Researcher: A tyrosine on a strand of the target, a molybdenum cofactor carrier from Bacteroidota, sits amid the site facing our 65-residue helical minibinder.

The target sequence is: MIKSLKIISGGQTGVDRAAMDFALENNIPCSGWCPKGRRAEDGIIPLSYPLRETKESRYRERTIKNVEESQGLLVFVDGKPDKGTVLAIDQAEKRNIPTYIIYLTMNVEDQETGILSLLENSDISVINIVGPRESNNPGIYNKTKAFLEELFPRLNVATSSK

The starting binder is: SRDELEAALAELRAERRRQRRRRAAALRRRFGDDPEAYEEVRELKSRVNDKNWERAERRIRREGR

Folding the sequences together gives this model.
Amino acid sequence: MIKSLKIISGGQTGVDRAAMDFALENNIPCSGWCPKGRRAEDGIIPLSYPLRETKESRYRERTIKNVEESQGLLVFVDGKPDKGTVLAIDQAEKRNIPTYIIYLTMNVEDQETGILSLLENSDISVINIVGPRESNNPGIYNKTKAFLEELFPRLNVATSSK
Amino acid sequence: SRDELEAALAELRAERRRQRRRRAAALRRRFGDDPEAYEEVRELKSRVNDKNWERAERRIRREGR
């Protein structure tokens, strides 16, 4: 189950970009929606990221579409949640999509059980990863990428010991 | 059996209490000097976590443990 996990992200700076870079570097299937024009705060999202464009240039539509296409939502938090992050949580709640909030200031070990429980109890293989953009929480790209790099091997090991 | 189900539910509740304690400690370390941010993040996590524990409980009941 965990070995077939797919990552969905919106391609924005910060958490989104960290999730896509992590997936591509580790040959984990990934996809997602981005705004018309491949818009992000650092400019045009490179074509190397496997993203489809929504009809609108506003961020809201791609956020909703990414949640709709997922079976679970992982939310990264390191400060006050921004508006896009809250939108994703609200949309997941409306759709009964299981959600786990990851505290970047907590160790992977302390959150591993909750993440595994989410994935197993709801039979999730497609996870949407959301969180703040880099400008709203400087350093969050690096923190998110490091968290994912430590987390994913633990998910595989915990699954095999079950 | 009924005894196995009740034991599984008791262990789930104990794990929920352990997780609540860990998260509270982490939240205070991060936001101890900002009580407004502390409450905002705590309430958001509580809302999300309640649903997760309800799902875990339903799975245990469905599987008869």

Modeller: Every structure and every change in binding here is computed, not measured.

Researcher: Binder Glu15, in helix 1, only grazes target Thr113. How does E15N stack up against the starting design?

Modeller: Behind it in predicted binding, with no reliable placement on the target. So marginal a contact doesn't explain the loss.

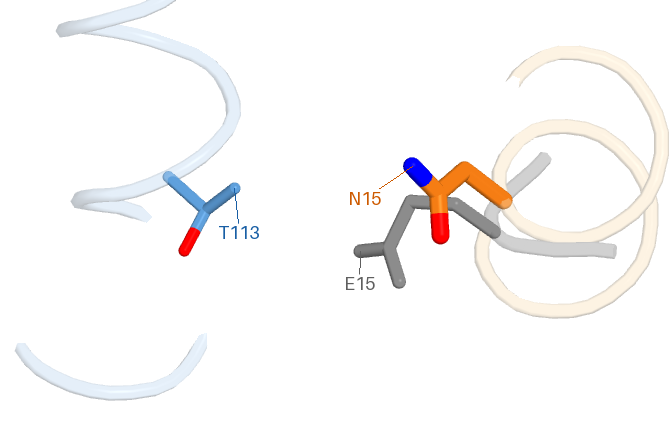
E15N beside target Thr113, with the old side chain gray, the new one orange and target residues blue. Dashes in these pictures mark polar contacts in a single prediction; only those that persist from model to model count as bonds in the text.

Researcher: Binder Arg30 hydrogen-bonds to the backbone of target Asp78 and touches Thr105. In helix 2, binder Arg47 forms salt bridges with target Asp90 and Glu93. Does R30K with R47G strengthen binding?

Modeller: No, predicted binding gets much weaker, and the bound arrangement is uncertain. Lysine has less hydrogen-bonding capacity, while glycine removes a charge and tends to loosen helices. Either could be responsible.

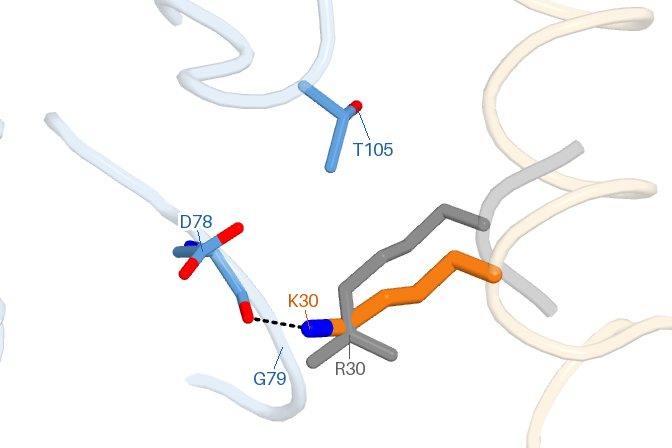
R30K near target Asp78, Gly79 and Thr105.

Researcher: In helix 2, Glu40 pairs with target Lys80, and binder Val48 rests on target Thr99 and Ile101. Give me a call on E40W with V48L: keep, cut, or indifferent?

Modeller: Cut; modelled binding worsens sharply, and no dependable complex emerges. Tryptophan gives up the salt bridge and leucine may crowd the strand, but their effects can't be separated.

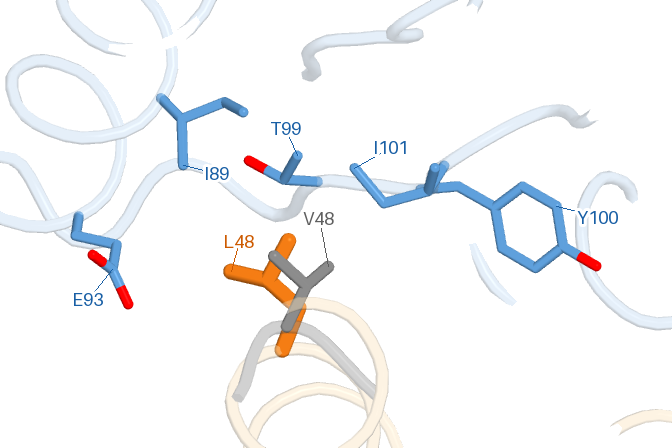
V48L among target Ile89, Glu93, Thr99, Tyr100 and Ile101.

Researcher: Binder Ala37, early in helix 2, touches target Lys80. How does A37D compare?

Modeller: Far behind in the prediction, with no settled binding position. An acid beside lysine looks attractive, but this spot may lack the room or water that aspartate needs.

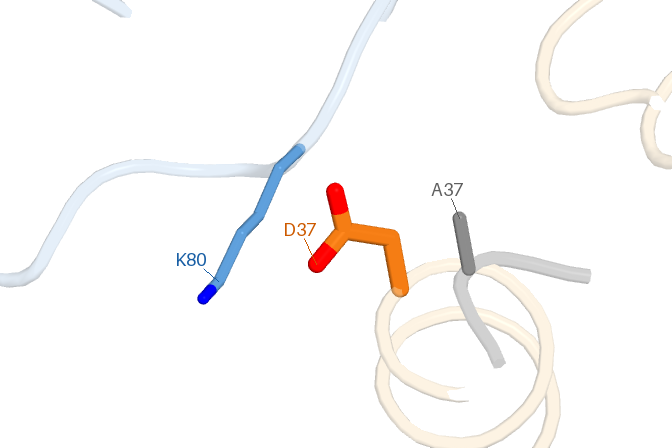
A37D beside target Lys80.

Researcher: Binder Arg23, in helix 1, hydrogen-bonds to target Tyr100 and lies against it and Met106. Does R23M, with E15S near target Thr113, strengthen binding?

Modeller: No, computed binding stays about the same. Binder Met23 touches target Tyr103 and Met106, binder Asn49 gains contact with target Tyr100, and the serine still skims target Thr113. New packing may offset the lost hydrogen bond. Neither mutation is retained.

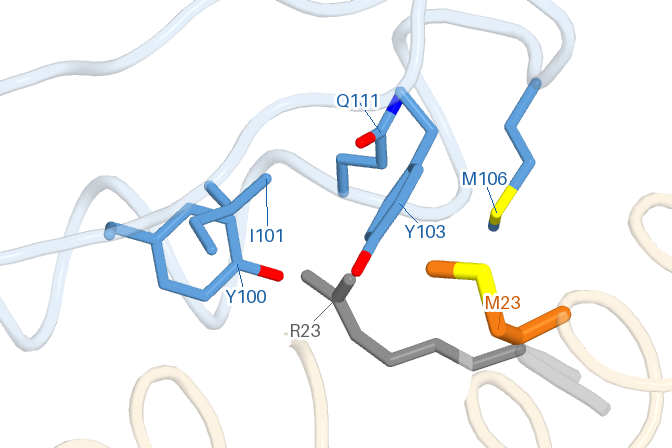
R23M among target Tyr100, Ile101, Tyr103, Met106 and Gln111.

Researcher: Binder Leu44, in helix 2, sits against target Pro81, Ile89 and Ile101. Keep or cut L44I?

Modeller: Cut; predicted binding worsens, and the placement becomes unreliable. Isoleucine is similarly hydrophobic but branches nearer the backbone, so this patch probably selects for shape.

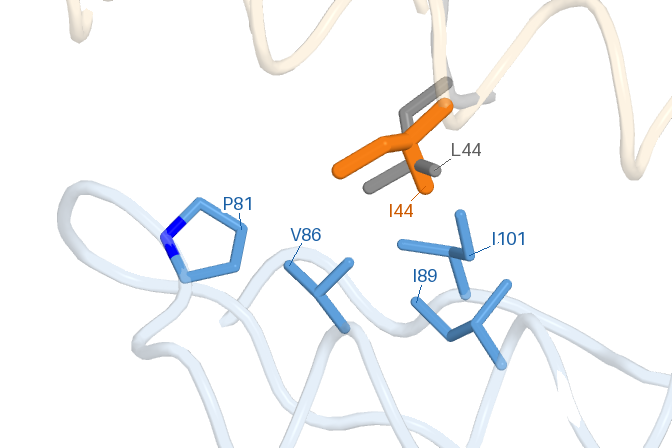
L44I facing target Pro81, Val86, Ile89 and Ile101.

Researcher: R47Q changes the partner of target Asp90 and Glu93, and V48T changes the residue over target Thr99 and Ile101. Where does that pair stand?

Modeller: Far behind on modelled binding, without a trustworthy complex. Glutamine cannot form salt bridges, and threonine puts a hydroxyl where a methyl was packed. Both are plausible costs.

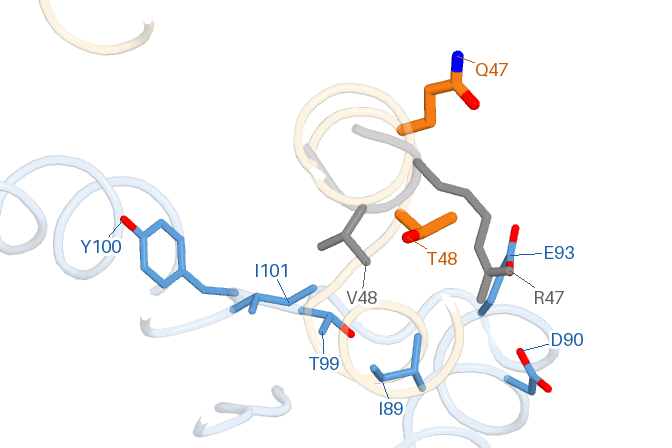
V48T and R47Q, laid onto the earlier design's pose, with target Ile89, Asp90, Glu93, Thr99, Tyr100 and Ile101.

Researcher: Binder Arg55, further along helix 2, leans on target Pro98. Does R55Q strengthen binding?

Modeller: No, it is expected to be much weaker, and the binder has no clear position. Arginine's reach or charge may matter, though the proline contact alone hardly explains so large a loss.

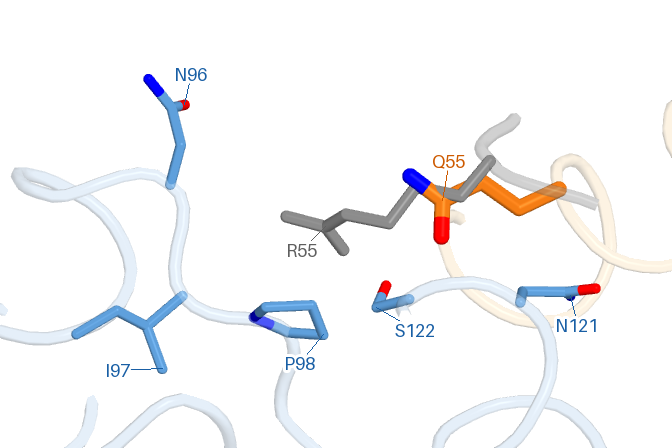
R55Q near target Asn96, Ile97, Pro98, Asn121 and Ser122.

Researcher: Binder Arg22, in helix 1, touches target Asp110. Binder Val41, in helix 2, touches target Pro81 and Tyr103. Your call on R22L with V41M?

Modeller: Keep; predicted binding improves, and this becomes the working design. The leucine still touches target Asp110, while the methionine holds valine's contacts and adds target Lys80. Its longer, flexible chain may fit that loop better, although neither mutation is tested alone.

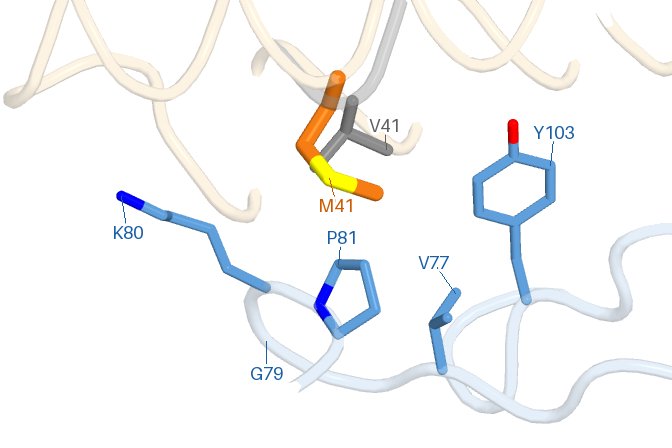
V41M among target Val77, Gly79, Lys80, Pro81 and Tyr103.

Researcher: Binder Glu15 now rests against target Thr113. How does E15Q stack up against the working design?

Modeller: Roughly level in the prediction, so glutamate stays. Glutamine only brushes that threonine, and the negative charge here seems dispensable.

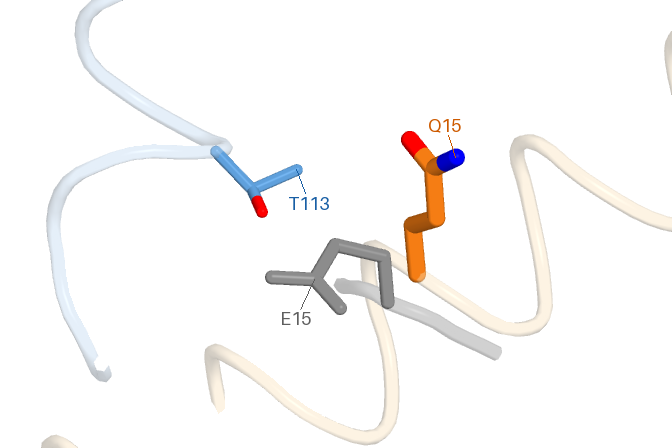
E15Q beside target Thr113.

Researcher: Binder Leu44 covers target Ile89 and Ile101, and binder Arg47 still pairs with target Asp90 and Glu93. Does L44Y with R47M help binding?

Modeller: No, computed binding falls steeply, with no convincing bound arrangement. Tyrosine may be too bulky for the patch, and methionine offers the acids no countercharge.

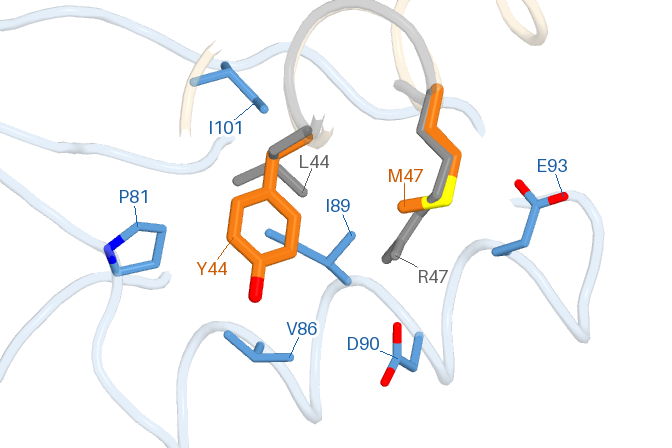
L44Y and R47M with target Pro81, Val86, Ile89, Asp90, Glu93 and Ile101.

Researcher: Binder Arg30 now engages both the backbone and the charge of target Asp78. Keep or cut R30P, together with L44V over the target's isoleucines?

Modeller: Cut; modelled binding is far worse, and the new contacts are uncertain. Proline cannot replace those bonds and may distort the end of helix 1, while valine may fall short of the hydrophobic patch.

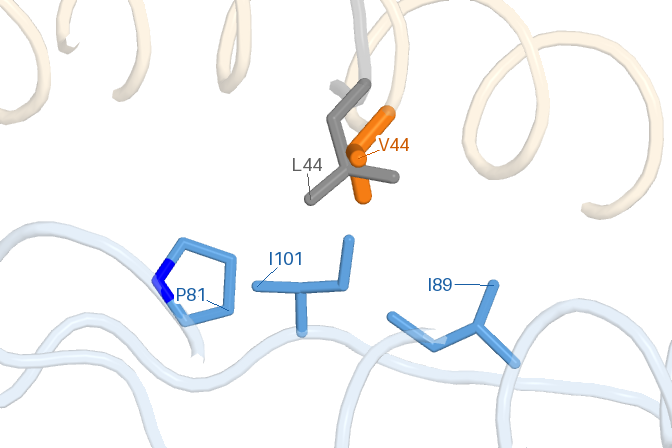
L44V facing target Pro81, Ile89 and Ile101.

Researcher: In the working design, binder Arg23 just lies against target Tyr103. How does R23Q compare?

Modeller: Far ahead in predicted binding, so it is carried forward. Glutamine hydrogen-bonds to target Tyr100 and touches Tyr103 and Met106. Binder Val48 and Asn49 also gain contact with target Tyr100, and the asparagine with target Ile101. A shorter, neutral side chain that can still hydrogen-bond may let both helices settle against the strand.

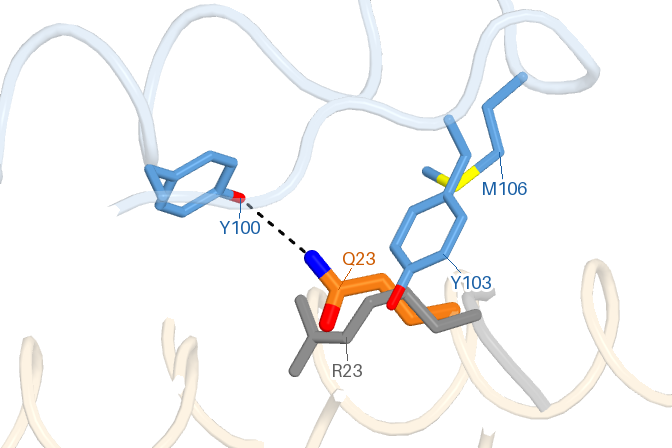
R23Q with target Tyr100, Tyr103 and Met106.

Researcher: Binder Phe31, at the end of helix 1, rests on target Gly79. Does F31Y strengthen binding?

Modeller: No, predicted binding gets much weaker. The tyrosine hydrogen-bonds to that glycine's backbone and binder Lys51 pairs with target Glu93, but binder Met41 loses target Lys80. Accommodating the hydroxyl may disturb packing along the loop by more than the new bonds repay.

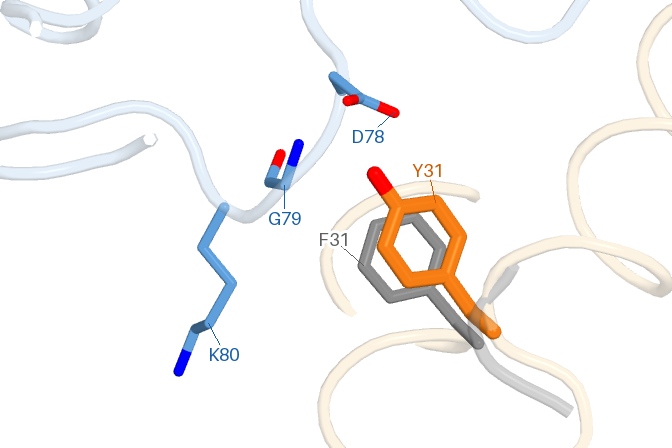
F31Y beside target Asp78, Gly79 and Lys80.

Researcher: Binder Arg18, in helix 1, forms a salt bridge with target Asp110. Binder Asn49, in helix 2, touches target Tyr100 and Ile101 and hydrogen-bonds to the latter's backbone. Your call on R18M with N49S?

Modeller: Cut; computed binding worsens. Neither new residue keeps a consistent contact, and target Tyr100 loses its bond to binder Gln23 and its packing with binder Val48. The missing charge, serine's shorter reach, or both could account for it.

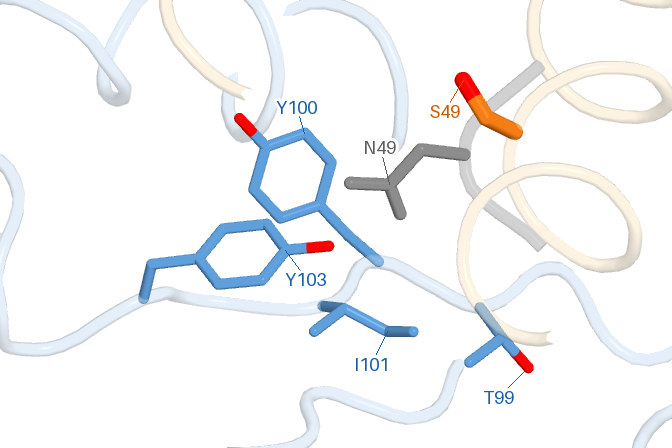
N49S near target Thr99, Tyr100, Ile101 and Tyr103.

Researcher: Binder Arg59, late in helix 2, hydrogen-bonds to the backbones of target Glu120 and Asn121, touches the latter and pairs with target Asp123. Where does R59K stand?

Modeller: Roughly level in modelled binding, so the working design is unchanged. Lysine keeps only the packing against target Asn121. Arginine's polar bonds may be worth little here because water competes for them.

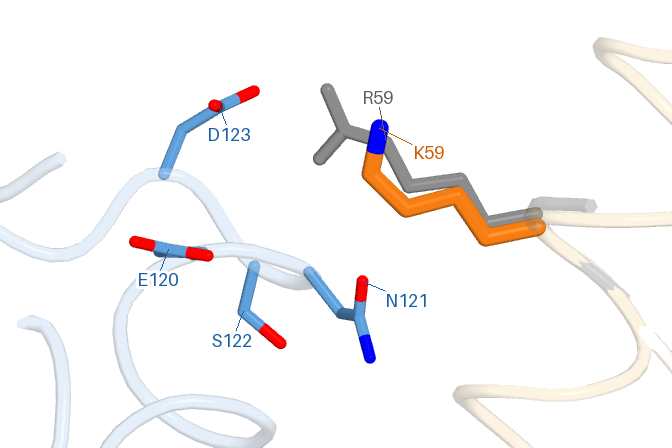
R59K near target Glu120, Asn121, Ser122 and Asp123.

Researcher: Binder Leu27, in helix 1, lies against target Tyr103. Does L27I, combined with that same R59K, strengthen binding?

Modeller: Yes, it is predicted to, and both join the working design. Isoleucine stays on target Tyr103 and lysine on target Asn121. Binder Arg30 and Arg47 add packing against target Asp78 and Glu93 respectively, while binder Val48 loses target Tyr100. Since R59K alone is level, isoleucine's shape probably supplies the gain, at least alongside lysine.

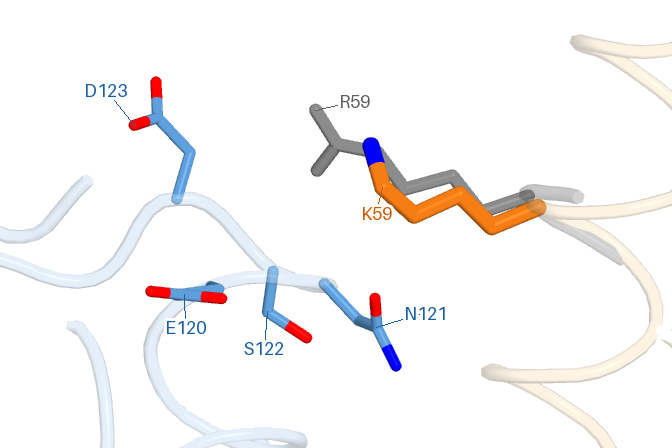
R59K, here paired with L27I, beside target Glu120, Asn121, Ser122 and Asp123.

Researcher: Binder Phe31 now touches target Lys80 as well as Gly79. Keep or cut F31Y in this setting?

Modeller: Cut; expected binding worsens. Tyrosine hydrogen-bonds to the backbones of target Asp78 and Gly79, but both it and binder Met41 lose target Lys80. The recurring loss suggests that packing on this loop matters more than extra hydrogen bonds.

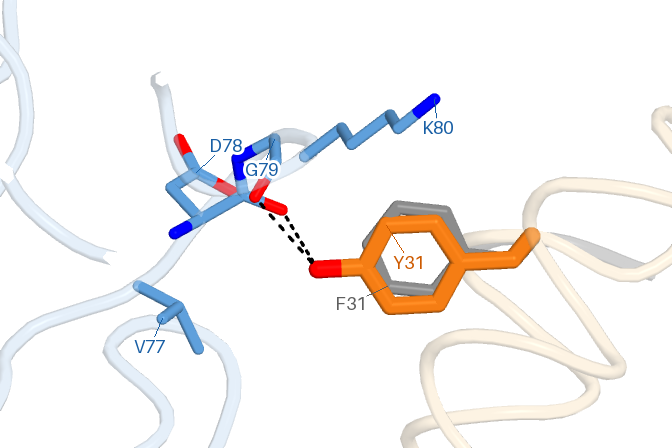
F31Y with target Val77, Asp78, Gly79 and Lys80.

Researcher: Binder Arg30 holds target Asp78 through packing, a backbone hydrogen bond and a salt bridge. Binder Lys45, in helix 2, scarcely reaches target Tyr103. How does R30H with K45V compare?

Modeller: Far behind in predicted binding. Histidine keeps the backbone bond and touches target Asp78 and Gly79, but forms no salt bridge. Valine meets target Ile101 and Tyr103, and binder Ala26 also reaches that tyrosine. Meanwhile binder Arg47 loses target Asp90, and binder Asn49 no longer packs against target Ile101. The lost charge pairs may outweigh the added packing, though neither mutation can be singled out.

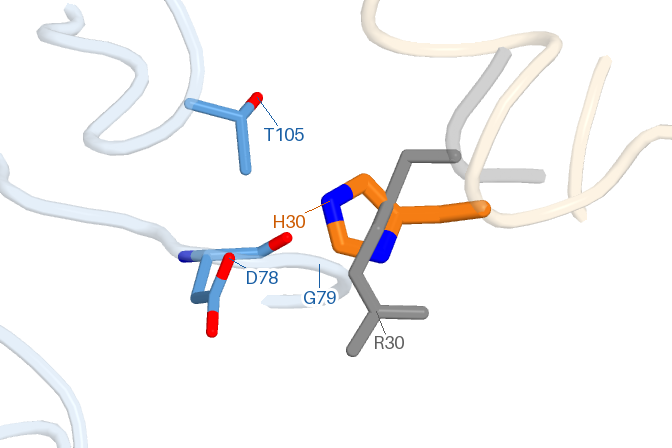
R30H near target Asp78, Gly79 and Thr105.

Researcher: Which design comes out best overall?

Modeller: The one carrying R22L, R23Q, L27I, V41M and R59K. It is predicted to bind far better than the start, with a confidently modelled interface.

Its sequence is: SRDELEAALAELRAERRRQRRLQAAAIRRRFGDDPEAYEEMRELKSRVNDKNWERAERKIRREGR

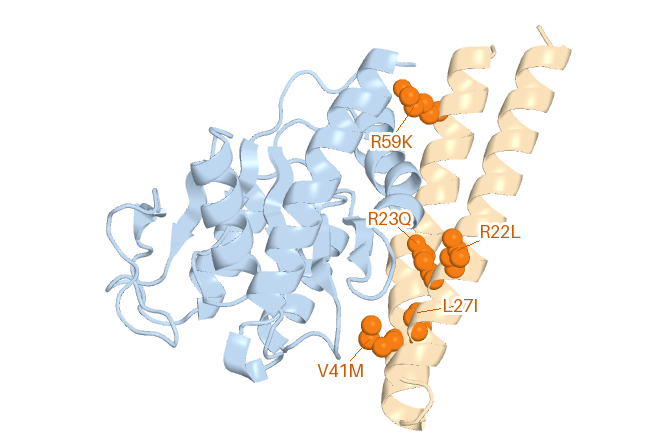
The final complex, with the target pale blue, the binder pale orange and side chains that differ from the start as orange spheres.

Researcher: What does this target want from a binder?

Modeller: The predictions favor close packing along the target strand around Tyr100, supported by neutral hydrogen bonders. Binder Gln23 is the clearest case, and binder Asn49 may play a similar part. They also favor well-fitted hydrophobic residues: binder Ile27 on target Tyr103, binder Leu44 and Val48 around target Ile101, and binder Phe31 and Met41 along the target loop from Gly79 to Pro81.

Around that core, they favor complementary charges, with binder Arg30 at target Asp78, binder Arg47 at target Asp90 and Glu93, binder Glu40 at target Lys80 and binder Arg18 at target Asp110. The evidence for those charges, and for binder positions 41, 48 and 49, comes only from paired mutations.

On the binder, the predictions favor keeping Arg55, tolerate lysine at 59, and argue against asparagine at 15, tyrosine at 31, aspartate at 37 and isoleucine at 44. Even a conservative swap or an added hydrogen bond can weaken predicted binding at this site.